Substitutions in a minibinder against the tautomerase PptA

The target was phenylpyruvate tautomerase PptA from Ilumatobacter fluminis, or possibly one domain of it.

Target sequence: MPIANCFVRSDIGPIDVDRVVEVWSVVSGVADEEMTVNVVRGEQGGKRYAATASLTLPSLWSGDDVERLATGLSQALADATGAAADSILVITTLIPSGSVVEAGHLVHW

Starting binder sequence: SDAAMLAEFRSLSPSAREFVARLLDRFVEIYRSLEENGLLSPSQGSFSEAFRRRFRVAVRKYERRERRNQ

All structures here were computed models, and all binding outcomes were predictions drawn from them rather than measurements.

The first trial changed the binder's Leu39 to Phe and Ser41 to Lys. Both lay in a loop, where Leu39 rested against the target's Asp79 and hydrogen-bonded through its backbone to Gln75, and Ser41 grazed Thr71 and Gln75. With these substitutions, the target was predicted to be held more weakly, so the starting sequence remained the working design. Phe39 also reached the target's Ala78, but the binder's Ser43 and Gln44 lost contacts, suggesting that bulkier residues unsettled the loop.

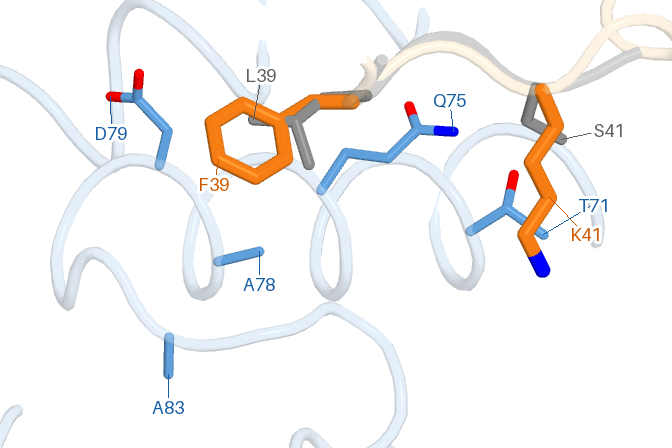
Leu39 to Phe and Ser41 to Lys near the target's Gln75, Ala78 and Asp79, with old side chains gray, new ones orange and target residues blue. Throughout, dashed lines are the polar contacts of just the one model drawn; only those that persist from model to model count as bonds in the text.

Next came Phe27 to Val and Arg53 to Gln. In the binder's second helix, Phe27 lay against the target's Val26; in the third, Arg53 met the target's Arg68 despite their like charges. Against the working design, the pair likely lost on binding and was dropped. Val27 still touched Val26, while Gln53 left Arg68. Reduced packing may have outweighed any relief from repulsion.

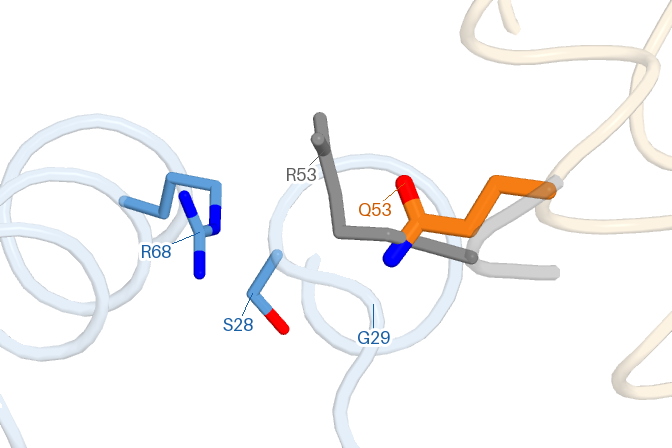
Arg53 to Gln beside the target's Gly29 and Arg68.

The third trial made Arg32 to Leu and Ser33 to Asp in the second helix. Arg32 had no lasting contact, and Ser33 only brushed the target's Arg19. Given these, the binder was predicted to bind better, and both were kept. Leu32 made no steady contact either, while Asp33 formed a salt bridge with Arg19. That pairing plausibly helped, despite the target's negative Asp79 nearby, though neither substitution was tested alone.

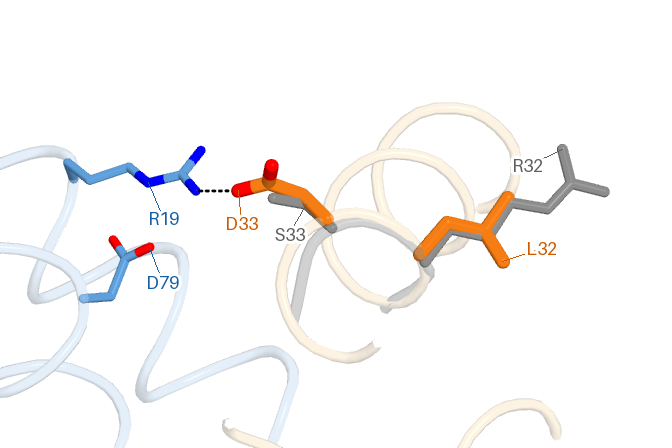
Ser33 to Asp and Arg32 to Leu near the target's Arg19 and Asp79.

Arg26 to Pro, Leu39 to Asn and Ser43 to His followed. Arg26 formed a salt bridge with the target's Glu22, Leu39 met Gln75 and Asp79, and Ser43 touched Glu67 and hydrogen-bonded to Thr71. The predicted hold on the target became far weaker, and the set was discarded. The model could not place this binder reliably. Proline cannot donate a backbone hydrogen bond and may have disrupted the helix, but the loop substitutions could also have contributed.

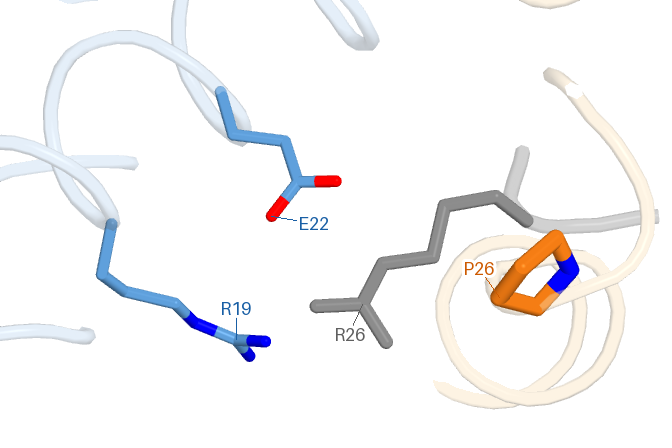
Arg26 to Pro near the target's Arg19 and Glu22, with the variant laid onto the earlier pose.

The fifth trial was Gln44 to Thr alone. This loop glutamine lay against the target's Val27 and hydrogen-bonded to Gln75. Compared with the working design, it likely lost heavily on binding, so Gln44 stayed. Again no dependable placement emerged. Threonine is polar too, but probably too short to span the two target helices as glutamine did.

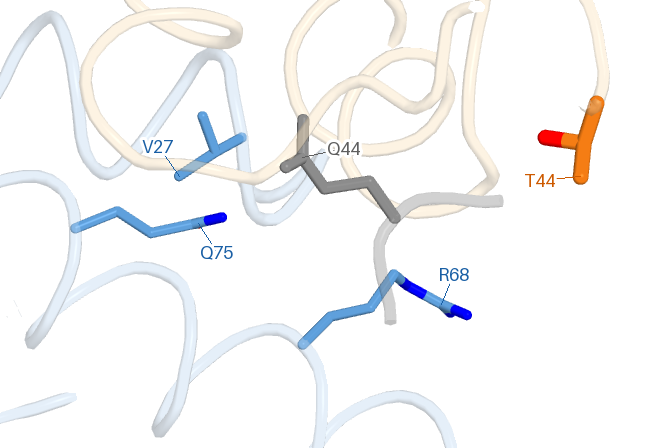
Gln44 to Thr near the target's Val27, Arg68 and Gln75, with the variant laid onto the earlier pose.

Arg26 to Glu, Ile30 to Val and Gln44 to Leu came together. Arg26 paired with the target's Glu22, Ile30 covered Glu22 and Val26, and Gln44 linked Val27 and Gln75. This binder was expected to bind far worse and was set aside. Its position on the target was uncertain. Glu26 would have faced a like charge, Val30 offered less surface, and Leu44 had no side-chain hydrogen bond to give; any could have mattered.

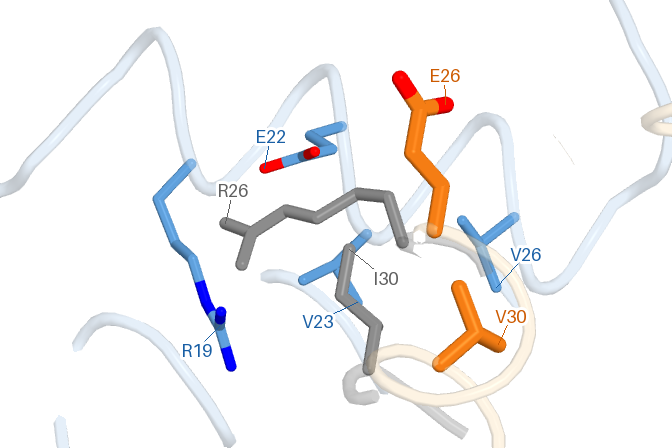
Ile30 to Val and Arg26 to Glu near the target's Arg19, Glu22 and Val26, with the variant laid onto the earlier pose.

The seventh trial introduced Arg26 to His, Ile30 to Tyr and Val57 to Phe. Arg26 and Ile30 both met the target's Glu22, while Val57, in the third helix, rested on Ala31. The modelled grip was far weaker, and none was retained. The binder shifted: His26 and Tyr30 hydrogen-bonded to the target's Asp32, Phe57 reached as far as Trp61, and the binder's Leu34 left Asp79. The rings apparently did not fit the original arrangement.

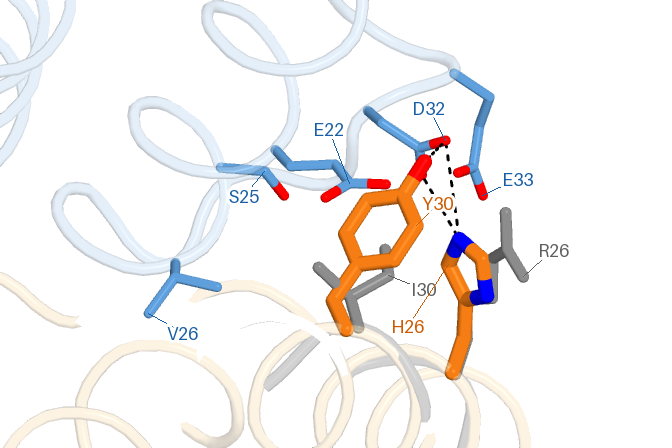
Ile30 to Tyr and Arg26 to His near the target's Glu22, Ser25 and Asp32, with the old binder laid onto the new pose.

Ile30 to Glu was then tried alone, at the position covering the target's Glu22 and Val26. Against the working design, it likely lost by a wide margin, and Ile30 remained. Glu30 touched the same residues, but the binder's Arg26 no longer packed against Glu22. A negative charge probably suited neither the acidic Glu22 nor the nonpolar Val26.

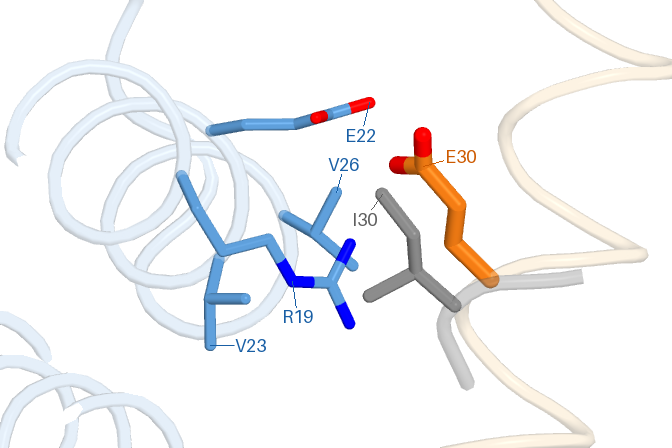
Ile30 to Glu beside the target's Glu22, Val23 and Val26.

The ninth trial combined Ser15 to Ala and Asn37 to Arg, both second-helix positions without steady contacts. The binder was predicted to bind about as before, so the working design stood. Ala15 stayed out of the interface. Arg37 formed a salt bridge with the target's Asp79 but also approached Arg19, so attraction and repulsion may have roughly cancelled.

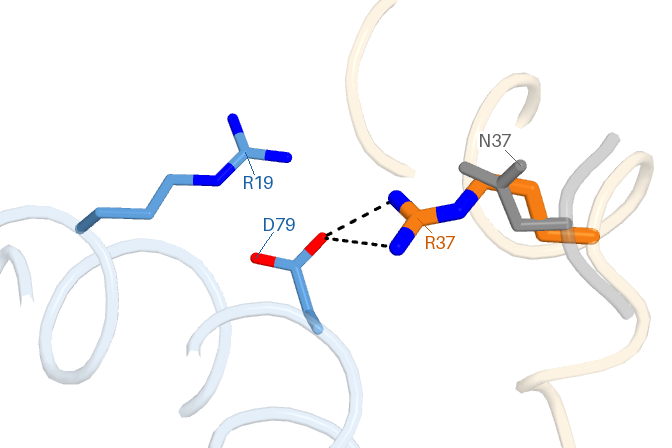
Asn37 to Arg between the target's Arg19 and Asp79.

Phe27 to Tyr and Val57 to Leu altered the residues lying on the target's Val26 and Ala31, respectively. With both in place, the target was predicted to be held far more weakly, and they were dropped. Tyr27 still met Val26, Leu57 added Gly29 and Val30, and the binder's Ser43 lost packing against Thr71. These contacts did not explain so large a loss.

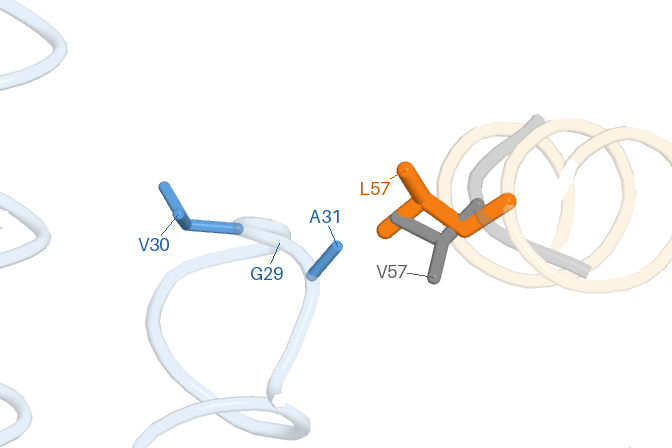
Val57 to Leu beside the target's Gly29, Val30 and Ala31.

The eleventh trial made Phe27 to Met and Leu40 to Glu. Phe27 rested on the target's Val26, and Leu40, in the loop, skimmed Gln75. The pair likely tied with the working design on binding and was not adopted. Met27 kept the Val26 contact and Glu40 remained peripheral, suggesting that a flexible nonpolar chain could stand in for the ring.

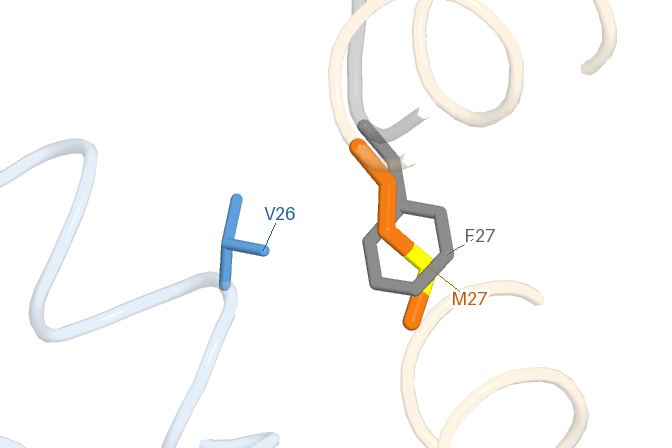
Phe27 to Met beside the target's Val26.

Asn37 to Arg returned, now with Ser43 to Ala. Asn37 had no steady partner, while Ser43 touched the target's Glu67 and hydrogen-bonded to Thr71. Given this pair, the binder was expected to bind better, and it became the working design. Arg37 again paired with Asp79, and Ala43 gave up the hydrogen bond but nestled against Glu67, Arg68 and Thr71. Since Arg37 had earlier been part of a tie, a snug fit by Ala43 was the likelier explanation, though it was not isolated.

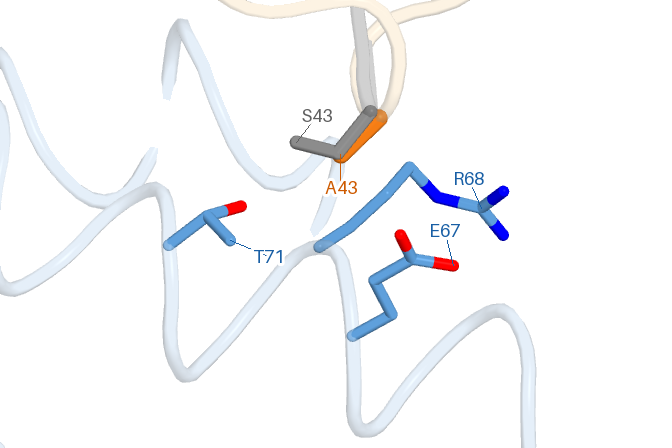
Ser43 to Ala beside the target's Glu67, Arg68 and Thr71.

The thirteenth trial tested Ala43 to Asp and Val57 to Phe. Ala43 sat against the target's Glu67, Arg68 and Thr71, and Val57 against Ala31. The predicted hold was far weaker, so neither was kept. Asp43 lost that packing and put a negative charge near Glu67, while Phe57 still met only Ala31. Repulsion and crowding were both plausible causes.

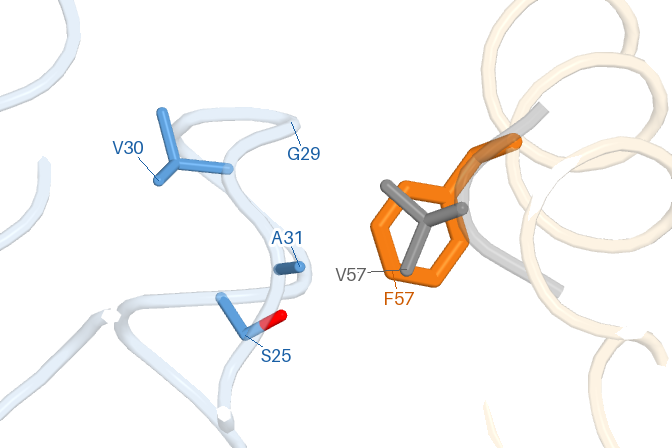
Val57 to Phe near the target's Gly29, Val30 and Ala31.

Leu34 to Ser, Arg54 to Tyr and Lys61 to Arg came next. Leu34 touched the target's Val23 and Asp79, Arg54 hydrogen-bonded to Ser25, and Lys61 formed salt bridges with Asp32 and Glu33. Against the working design, the set likely lost on binding and was discarded. Tyr54 lay on Ser25 and Val26, and Arg61 preserved the salt bridges. Ser34 gave up leucine's packing, the most evident possible cost.

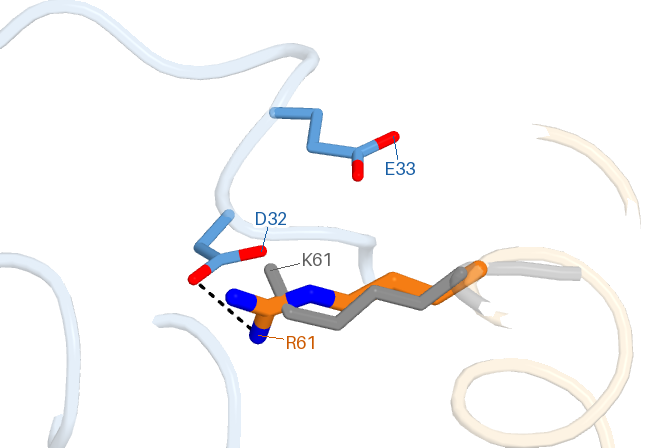
Lys61 to Arg beside the target's Asp32 and Glu33.

The fifteenth trial made Leu34 to Phe, Leu39 to Arg and Lys61 to Arg. Both leucines touched the target's Asp79, and Lys61 paired with Asp32 and Glu33. This binder was predicted to bind far worse and was not pursued. Phe34 added Gln75, Arg39 formed a salt bridge with Asp79, and Arg61 kept its partners, but the binder's Asp33 parted from the target's Arg19. Extra bulk around Asp79 may have displaced the end of the binder's second helix.

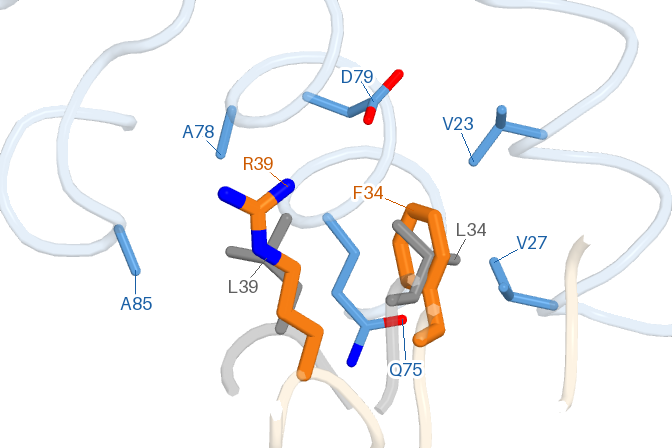
Leu34 to Phe and Leu39 to Arg near the target's Val23, Gln75 and Asp79.

Arg54 to Tyr was then tried alone, replacing the third-helix residue that hydrogen-bonded to the target's Ser25. With it, the target was predicted to be held more tightly, and it joined the working design. Tyr54 covered Ser25 and Val26, while the binder's Ile30 gained the target's Val23, and Val57 gained Gly29 and Val30. A broad ring apparently suited this partly nonpolar surface. The result also pointed to Ser34 or Arg61 as the liability in the fourteenth trial.

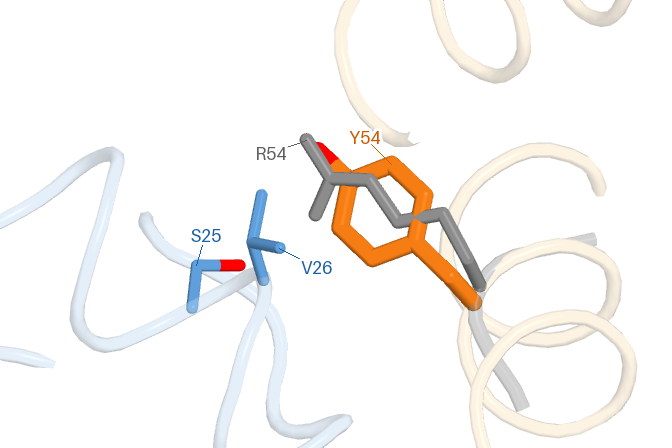
Arg54 to Tyr beside the target's Ser25 and Val26.

The seventeenth trial paired Ala43 to Gln with Val57 to Ser. Ala43 touched the target's Glu67 and Thr71, and Val57 lay along the Gly29 to Ala31 loop. Relative to the working design, the pair likely lost on binding and was dropped. Gln43 kept only Thr71, and Ser57 traded packing for a hydrogen bond to Ala31's backbone. That bond probably did not repay the lost contact, since polar groups must first shed water.

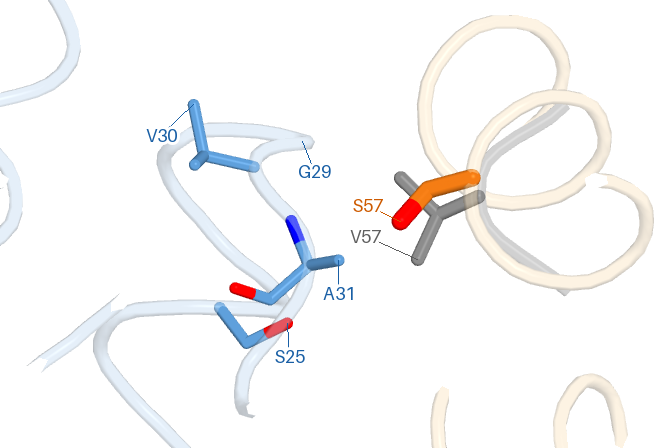
Val57 to Ser beside the target's Gly29, Val30 and Ala31.

Val28 to Ala, Phe51 to Arg and Arg60 to Gly changed helical positions with no lasting target contact. Given these, the binder was expected to bind better, and all were carried forward. The new residues also stayed clear of the target, but the binder's Gln44 gained hydrogen bonds to Thr71 and the backbone of Arg68, while Asp33 lost its salt bridge with Arg19. The effect was presumably indirect, perhaps through how the helices settled, and could not be assigned to one substitution.

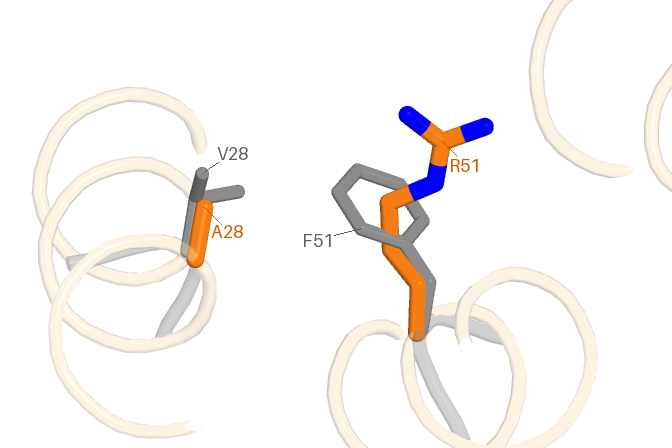
Val28 to Ala and Phe51 to Arg, with no target residue close enough to be drawn.

The nineteenth trial made Phe27 to Tyr and Arg37 to Lys. Phe27 rested on the target's Val26, and Arg37 paired with Asp79 near Arg19. The predicted hold was weaker, so the working design stood. Both replacements kept those contacts, but the binder's Gln44 lost its hydrogen bonds to Arg68 and Thr71. Tyr27 had now appeared in two losing variants, which cast suspicion on its hydroxyl without isolating it.

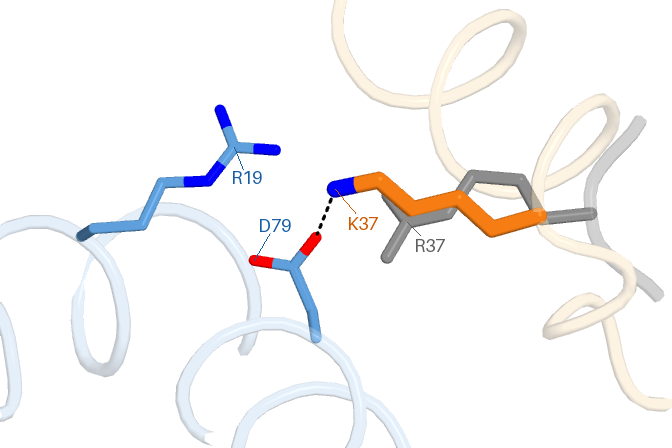
Arg37 to Lys between the target's Arg19 and Asp79.

The best design was therefore that of the eighteenth trial, carrying Val28 to Ala, Arg32 to Leu, Ser33 to Asp, Asn37 to Arg, Ser43 to Ala, Phe51 to Arg, Arg54 to Tyr and Arg60 to Gly. It was predicted to bind far better than the start, with a confidently modelled interface.

Final binder sequence: SDAAMLAEFRSLSPSAREFVARLLDRFAEIYLDLEERGLLSPAQGSFSEARRRYFRVAVGKYERRERRNQ

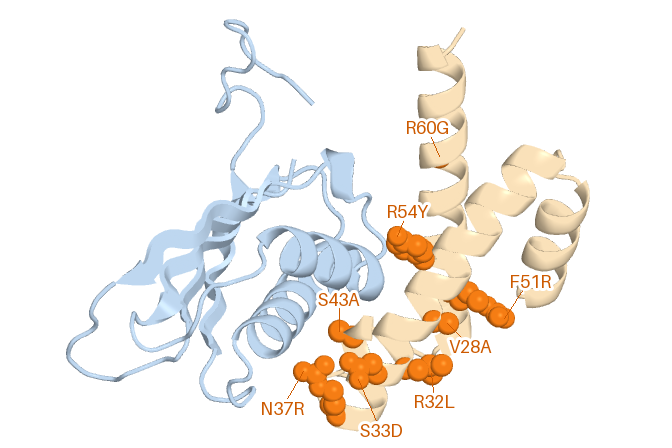
The whole final complex, with the target pale blue, the binder pale orange and side chains that differ from the start as orange spheres.

The predictions favored nonpolar cover for the target's helix around Val23 and Val26: isoleucine at binder position 30, phenylalanine or possibly methionine at 27, and tyrosine at 54. They favored glutamine at 44, reaching from the target's Val27 to Thr71 and Gln75, alanine at 43 against Glu67 and Thr71, and valine at 57 along the Gly29 to Ala31 loop. Around these, the best design set positive side chains against target acids: Arg26 with Glu22, Arg37 with Asp79, Lys61 with Asp32 and Glu33, and Arg64 with Glu33.

The clearest things to avoid, each tested alone, were an acid at binder position 30 and the shorter threonine at 44. Replacing Arg26, Leu34, Leu39 or Val57, enlarging position 43, or putting tyrosine at 27 also accompanied weaker predicted binding, though always alongside other substitutions. Overall, the models favored side chains sized to their sites and matched to nearby charges, and an added contact was no guarantee of a better design.